# Designing a minibinder against a Planctomycetia putative restriction endonuclease domain

The target is a putative restriction endonuclease domain-containing protein from Planctomycetia.

Target sequence: MSTITEQTMTAEEFFQWVQLPANRGRRFELVHGEVVEMPPAGKYHGFVCGNVARILGNFAAAQSVGYVCTNDAGVIVGRDPDSVRGPDVTYYIDDETADNMQRKYAQRPPVLAVEVVSPTDRINDIMLRVTQLLAQGVAAVWVVDPEARDISICRAGKEPQLVQADEHIAGGTELPEFRCAVAEFFATPAGT

Starting minibinder: MLSEFIKEEIEEVLKFLEENSKETLEIVKDYLKNNPDDSDASIRRFLMQVNFLYVADEFRKGQ

In silico complex, binder last:
């Protein structure tokens, strides 16, 4: 029997709870109805996230297809109990525009979610996050490892594809025509 | 010499796999037995890849 004083939190309650003044400046996710605080990201993690967002954002603009979210924008990945994950970078292809974008956590999955891991991330937590995103219908999850300088592409029911530092990552059916040297995600941007 | 952090990660992954996949558990145990001098980074990379394979297998089984 669960405890009388503990109740699982819904995604809707979580959205409101995070915005309380006491929670300002803190980062959270919802994992099976329980709030989990996320540590502040380190600078190098943020640098890599910035490169990912720029590269994918430039692609979205050039193709005029889809858009990118950053700042751990929440995705609802489970109900009863509810889970809300904030991937580092997400790529959406849908009918929303800047003029009418919904303001809360995404109920429909992005086409691509990008997770930039840190040395302190727990492997079981990464695995659960990838599982939940794919189960919600995210078409691909890219797990970017800044220490190894590689990217793992995870798709539901398919063997993971490891793309090494000296190779190019392709967007597959999710992002047709996308191709980028993996090394660019870890490099200081150049004005070319 | 393994850090305390990677030792904890190994134990957490092994505990999860004991409950969820004997096949993947044996793969991890064999790796650790055969690579006693691997660095924290190498072990972490291996554990990540094998866990992503586990995720893929679970989706296939649920098809």
């Amino acid at each position: 029997m669960s405890t009388i004083t503990e109740q699982t939190m819904t995604a809707e309650e979580f959205f409101q709870w995070v915005q309380l003044p006491a929670n300002r400046g803190r980062r959270f996710e919802l994992v099976h109805g329980e709030v989990v605080e996320m540590p502040p990201a380190g600078k190098y993690h943020g640098f890599v996230c910035g490169n990912v967002a720029r590269i994918l954002g430039n692609f979205a603009a050039a193709q005029s297809v889809g858009y990118v979210c950053t700042n751990d924008a929440g995705v609802i990945v489970g109900r009863d109990p509810d889970s809300v994950r904030g991937p580092d970078v997400t790529y959406y292809i849908d009918d929303e525009t800047a003029d009418n974008m919904q303001r809360k956590y995404a109920q429909r999955p992005p086409v691509l979610a990008v997770e930039v891991v840190s040395p302190t991330d727990r492997i079981n937590d990464i695995m659960l996050r990838v599982t939940q995103l794919l189960a919600q219908g995210v078409a691909a999850v890219w797990v970017v490892d800044p220490e190894a300088r590689d990217i793992s592409i995870c798709r539901a029911g398919k063997e993971p594809q490891l793309v090494q530092a000296d190779e190019h990552i392709a967007g597959g059916t999710e992002l047709p025509e996308f191709r980028c040297a993996v090394a660019e995600f870890f490099a200081t941007p150049a004005g070319t | 010499m393994l850090s305390e952090f990677i030792k904890e990660e190994i134990e957490e992954v092994l505990k999860f796999l004991e409950e969820n996949s004997k096949e993947t558990l044996e793969i991890v145990k064999d790796y650790l037995k055969n690579n006693p001098d691997d660095s924290d980074a190498s072990i972490r990379r291996f554990l990540m890849q094998v866990n992503f394979l586990y995720v893929a297998d679970e989706f296939r089984k649920g098809q």

Structures and outcomes alike are computer predictions, reflecting a model's assessment of the interface rather than measurements.

## 1. E9L and F59Y

Together, E9L and F59Y give a far poorer predicted binder than the starting sequence, which remains the working design. On binder helix 1, Leu9 still lies against target Arg122 and Ile123 but cannot make glutamate's hydrogen bond to the Ile123 backbone. On helix 3, Tyr59 loses phenylalanine's contacts with target Thr131, Leu134 and Ala135. Its hydroxyl may suit that largely nonpolar patch poorly, though either substitution could be responsible.

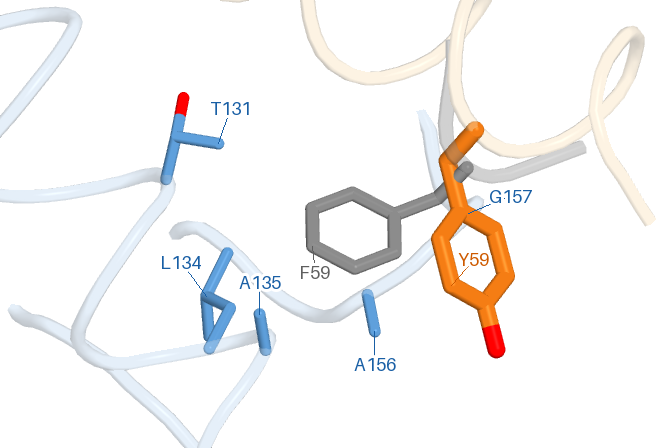
F59Y beside target Thr131, Leu134 and Ala135, with the old side chain gray, the new one orange and target residues blue. These views use one predicted model apiece and draw its polar contacts as dashes; the text counts only contacts that most of the models share.

## 2. R44H and F52L

R44H with F52L is predicted to be damaging. On binder helix 3, His44 touches target Ile123 but lacks arginine's hydrogen bonds to the backbone of target Ser118 and Asp121. Binder Phe52 spans target Ile126, Val143, Ser152, Cys154 and Pro160, whereas leucine reaches only the last two. Both replacements may simply be too small.

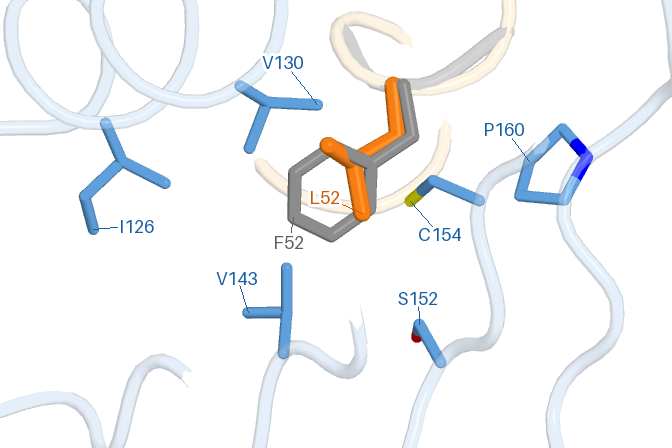
F52L with target Ile126, Val143, Ser152, Cys154 and Pro160.

## 3. E9K and F59Q

The E9K, F59Q mutant is a much poorer predicted binder, and the model cannot place it reliably. Plausibly, binder Lys9 is repelled by target Arg122, while polar Gln59 is a poor replacement for a ring lying against target Leu134 and Ala135.

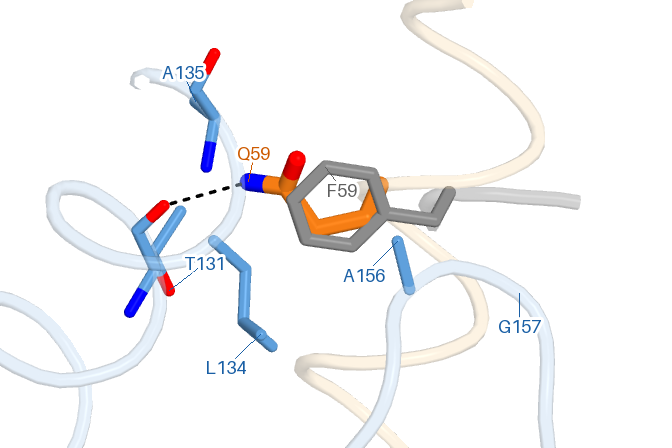
F59Q near target Thr131, Leu134, Ala135 and Ala156.

## 4. E8L, R45I, L47Y and L53F

Combining E8L, R45I, L47Y and L53F is predicted to be severely damaging. In the working design, Glu8 and Arg45 only graze the target, while Leu47 meets target Ile123 and Leu53 meets target Glu159 and Pro160. Aromatic rings might crowd the leucine sites, but the mutant's position is too uncertain to tell.

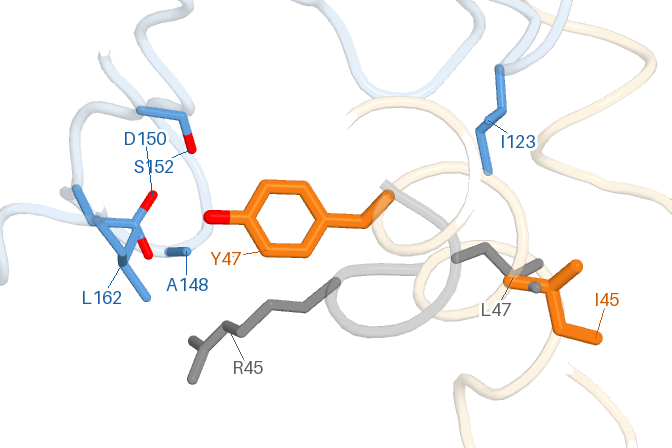
L47Y and R45I laid onto the earlier design's pose, near target Ile123, Ala148 and Asp150.

## 5. E9D, L47V, Q49E and A56G

E9D, L47V, Q49E and A56G yield a far poorer predicted binder, with no dependable model of the complex. The binder's shorter Asp9 and Val47 may fall short of target Ile123, and Glu49 puts a charge where glutamine hydrogen-bonds to target Ser152. Glycine could also loosen helix 3.

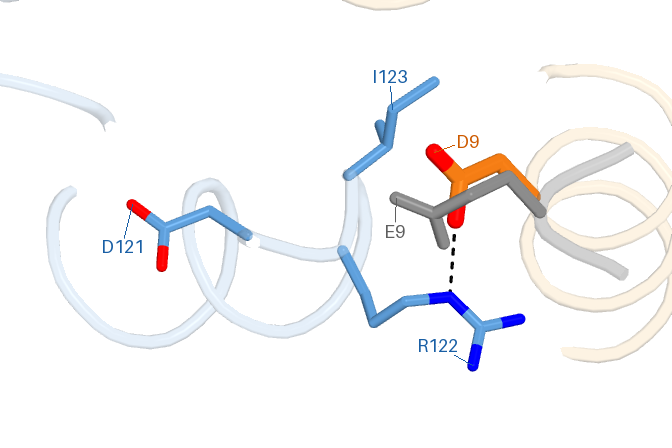
E9D beside target Asp121, Arg122 and Ile123.

## 6. F16M and A56E

The pair F16M and A56E is predicted to be highly damaging. Met16, on binder helix 1, keeps the contact with target Met127 and adds Asn124. Binder Glu56 rests against target Gly157, Lys158 and Glu159, which alanine hardly reaches. These added contacts do not explain the result, though repulsion from Glu159 or loss of the aromatic ring might.

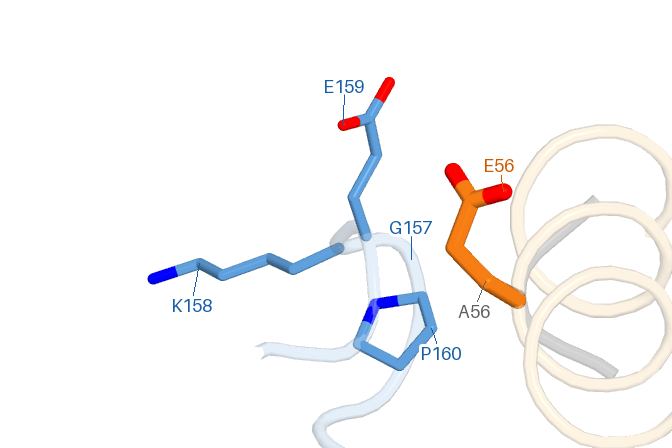
A56E alongside target Gly157, Lys158, Glu159 and Pro160.

## 7. V13A and F59M

With V13A and F59M, the mutant is a poorer predicted binder. Trimming binder Val13 removes its contact with target Ile123, and neighbouring binder Glu12 loses its backbone hydrogen bond to target Asn124. Binder Met59 retains target Leu134, Ala135 and Ala156 but loses Thr131. Reduced packing at either site is a plausible cause.

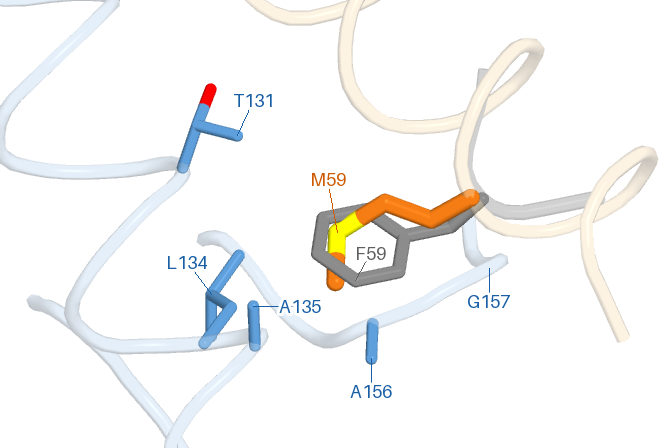
F59M with target Thr131, Leu134, Ala135 and Ala156.

## 8. E8L, F16L, R44F and R45A

E8L, F16L, R44F and R45A are together predicted to be very damaging. No reliable bound arrangement emerges. Phenylalanine cannot reproduce the hydrogen bonds from binder Arg44 to the target backbone, and binder Leu16 may cover target Met127 less well than a ring does.

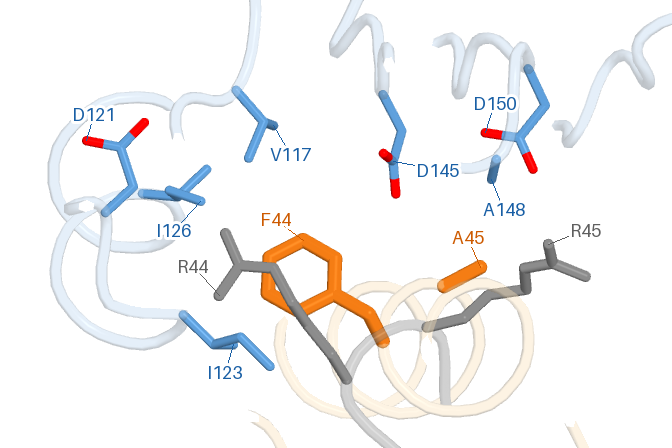
R44F and R45A near target Asp121, Asp145, Ala148 and Asp150.

## 9. F5P, E9I, F52Y and A56R

A much poorer predicted binder results from F5P, E9I, F52Y and A56R, and its placement is uncertain. Proline replaces a ring that rests on target Thr120 and may distort helix 1, while isoleucine's side chain cannot hydrogen-bond to target Ile123. Binder Tyr52 and Arg56 may add unwelcome polarity or bulk near target Pro160.

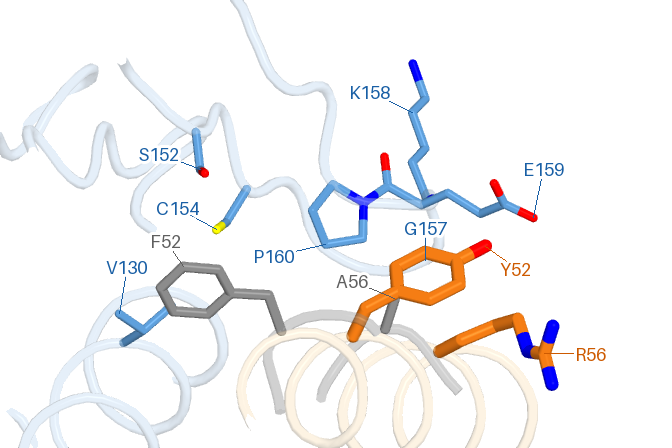
F52Y and A56R with target Ser152, Cys154, Lys158 and Pro160.

## 10. A41V and N51V

A41V with N51V is predicted to be advantageous, and this mutant becomes the working design. On binder helix 3, Val41 reaches target Ala148, where alanine makes no lasting contact. Binder Val51 keeps asparagine's partners, target Ile123 and Met127, but offers them a nonpolar surface that probably suits them better.

Nearby, binder Arg44 gains a salt bridge to target Asp145, binder Met48 also touches Asp145, and binder Arg45 meets target Leu162. Neither valine is tested alone, so the credit belongs to the pair.

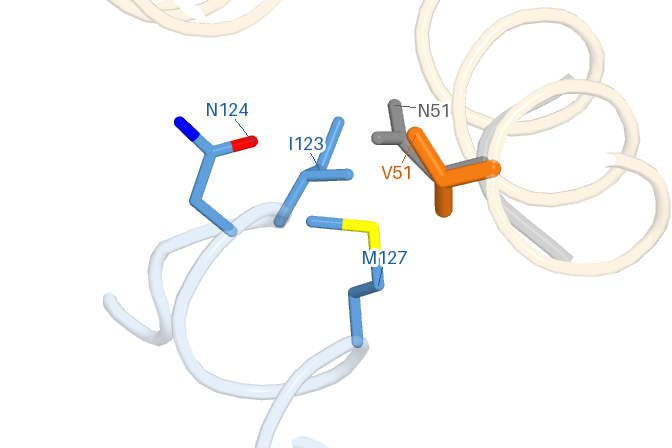
N51V beside target Ile123, Asn124 and Met127.

## 11. V13H, R45K, V55E and A56Y

Adding V13H, R45K, V55E and A56Y makes a far poorer predicted binder, whose contacts cannot be modelled with confidence. In the working design, Arg45 now hydrogen-bonds to the backbone of target Ala148 and forms a salt bridge with Asp150; lysine may not manage both. Binder His13 and Glu55 would also bring polar groups to the hydrophobic target residues Ile123 and Met127.

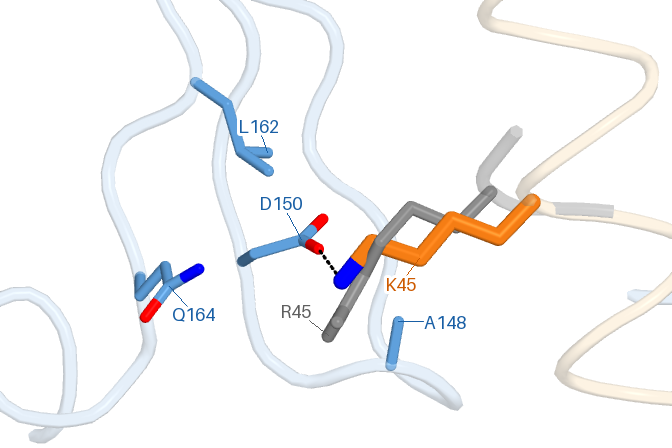
R45K near target Ala148, Asp150 and Leu162.

## 12. E9Q, M48L, V50A and L53Q

The mutant carrying E9Q, M48L, V50A and L53Q is a better predicted binder and takes over as the working design. Binder Gln9 preserves the hydrogen bond to the backbone of target Ile123, so that bond needs no negative charge. Binder Leu48 keeps target Ile123 and exchanges Asp145 for Ile126, a more natural partner for a hydrocarbon. Binder Gln53 still touches target Pro160 and now hydrogen-bonds to Glu159. Position 50 has no stable target contact before or after.

The closer chemical matching appears to outweigh some losses, including the hydrogen bond from binder Arg44 to target Asp121, although no single substitution can be credited.

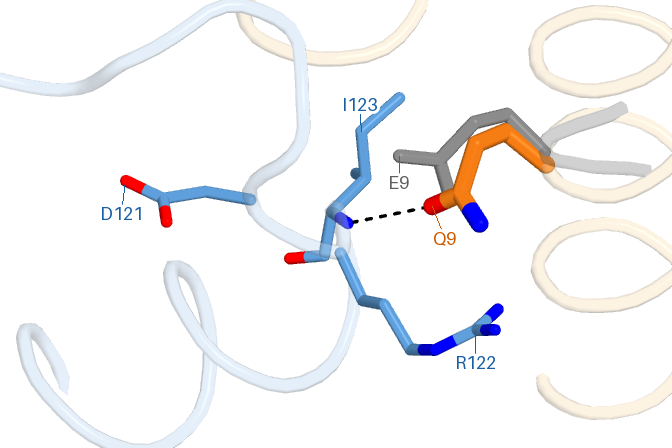
E9Q with target Asp121, Arg122 and Ile123.

## 13. L25A and R60K

L25A and R60K are predicted to be tolerated, with essentially no change, and are not carried forward. Position 25, on binder helix 2, stays out of the interface. Binder Lys60 keeps arginine's salt bridge to target Glu159 but loses its hydrogen bond to the Gly157 backbone, and binder Phe59 loses target Thr131. Both lost contacts seem dispensable here.

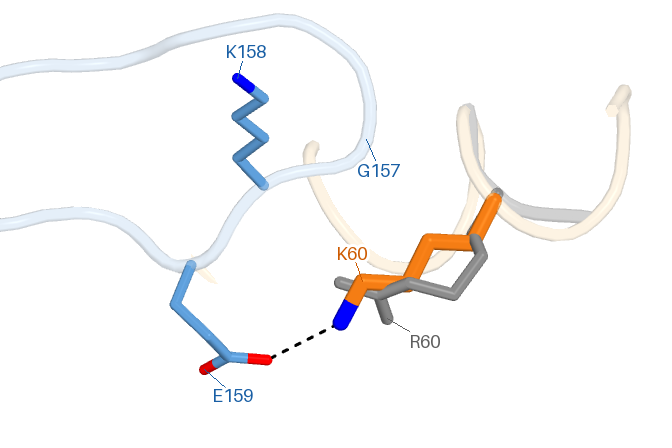
R60K beside target Gly157, Lys158 and Glu159.

## 14. Y54D and V55L

Y54D plus V55L gives a poorer predicted binder. Both original helix 3 residues lie against target Met127. Binder Asp54 makes no lasting contact, and Leu55 shifts to target Val130 and Thr131. Uncovering Met127 may be the cost, along with the lost contacts of binder Val41 and Arg45 with target Ala148.

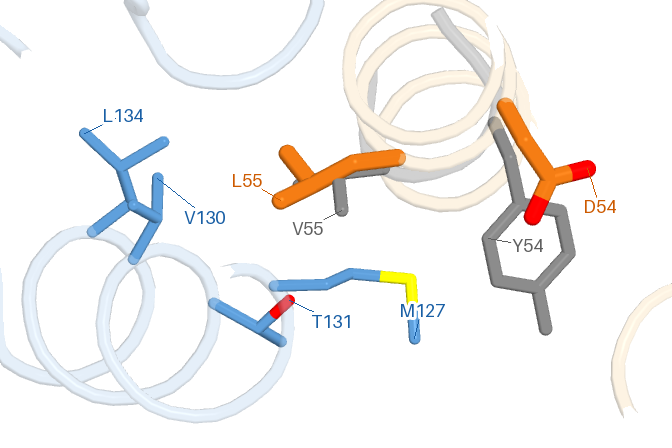
V55L and Y54D near target Met127, Val130 and Thr131.

## 15. Q9I, V13S, F52Y and Q53P

The set Q9I, V13S, F52Y and Q53P is predicted to be severely damaging, leaving the binding geometry unresolved. It removes the glutamines that hydrogen-bond to target Ile123 and Glu159, and adds hydroxyls at two hydrophobic binder positions. Proline may also kink helix 3.

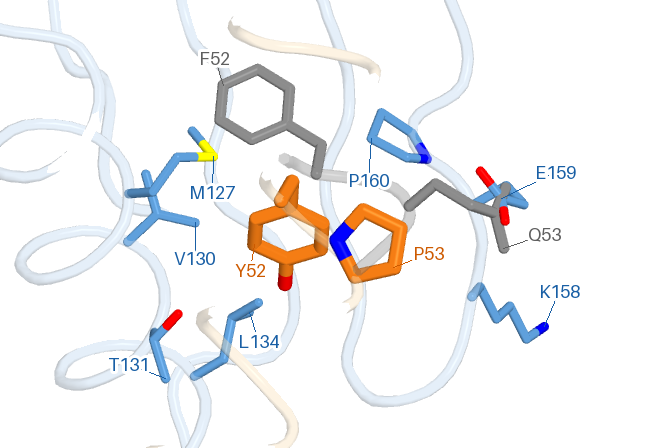
F52Y and Q53P with target Val130, Leu134, Glu159 and Pro160.

## 16. E12A and I27V

E12A with I27V is an about equally good predicted binder, so the working design stands. Binder Ala12 gives up the salt bridge to target Arg122 but keeps its backbone hydrogen bond to target Asn124. Position 27, on helix 2, has no stable target contact either way. The salt bridge apparently contributes little.

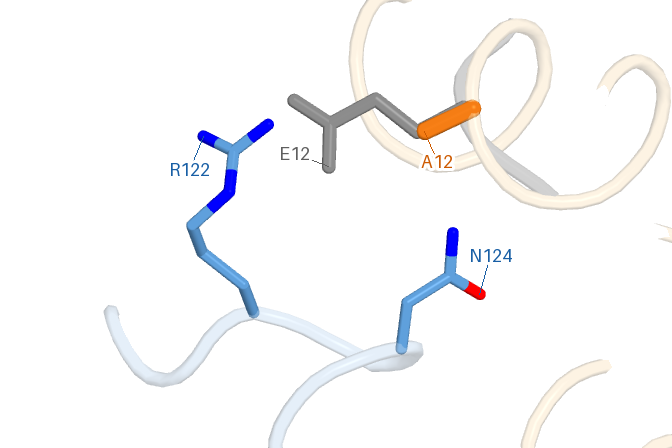
E12A beside target Arg122 and Asn124.

## 17. L47Y, L48V, Y54V and R60L

Introducing L47Y, L48V, Y54V and R60L is predicted to be highly damaging, and no trustworthy complex results. The first three reshape the binder surface covering target Ile123, Ile126 and Met127, where fit may matter as much as hydrophobicity. Binder Leu60 cannot form a salt bridge to target Glu159.

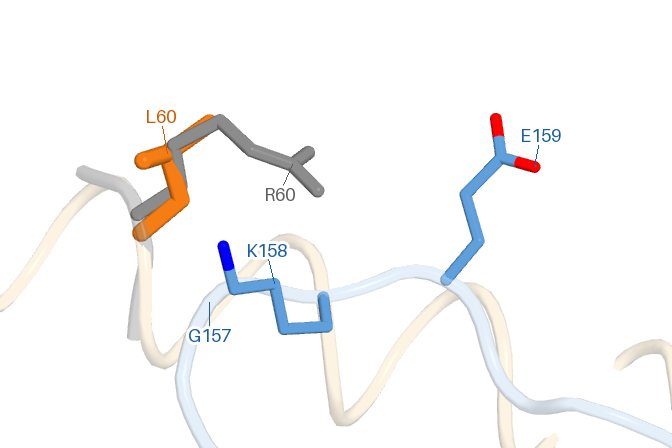
R60L near target Gly157, Lys158 and Glu159.

## 18. E8I, V13W, Q49E and R60W

E8I, V13W, Q49E and R60W produce a much poorer predicted binder. Binder Ile8 makes no lasting contact, while Trp13 reaches target Met127 as well as Ile123. However, binder Glu49 loses the hydrogen bond to target Ser152, and Trp60 loses the polar links to target Gly157 and Glu159. The extra hydrophobic contact seems not to compensate.

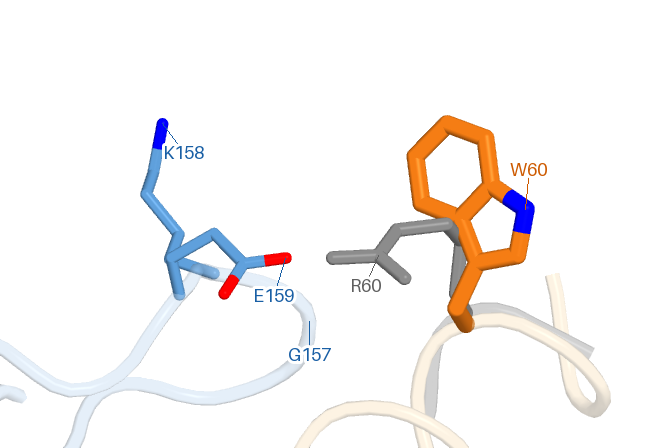
R60W with target Gly157, Lys158 and Glu159.

## The final design

The best design is mutant 12, which carries E9Q, A41V, M48L, V50A, N51V and L53Q. It is a far better predicted binder than the start, with a confidently modelled interface.

Final sequence: MLSEFIKEQIEEVLKFLEENSKETLEIVKDYLKNNPDDSDVSIRRFLLQAVFQYVADEFRKGQ

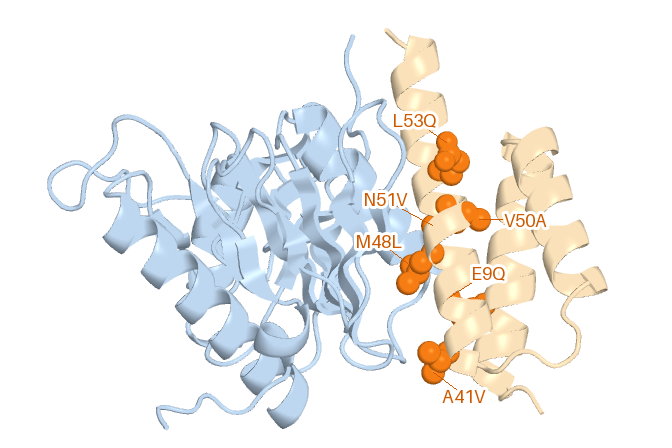
The whole final complex, with the target pale blue, the binder pale orange and side chains that differ from the start as orange spheres.

## What this target wants from a binder

Every mutant combines substitutions, so preferences at single positions are inferences. The predictions favor a close-fitting hydrophobic cover over target Ile123, Ile126 and Met127, built from the binder's aliphatic Val13, Leu47, Leu48, Val51 and Val55 and aromatic Phe16 and Tyr54. They also favor phenylalanine at binder position 52, by target Val143 and Cys154, and at 59, by target Leu134 and Ala135. Binder Val41 extends the packing to target Ala148.

Around this core, the predictions favor polar side chains long enough to reach specific partners. Binder glutamines 9, 49 and 53 hydrogen-bond to the target's Ile123 backbone, Ser152 and Glu159, respectively. Binder arginines 44, 45 and 60 pair with target Asp145, Asp150 and Glu159, and lysine also serves at 60. Binder positions 12, 25 and 27 accept smaller side chains.

The predictions disfavor combinations that strip away these glutamine and arginine contacts, replace Phe52 or Phe59, bring charge into the hydrophobic cover, or put proline or glycine into the contacting helices.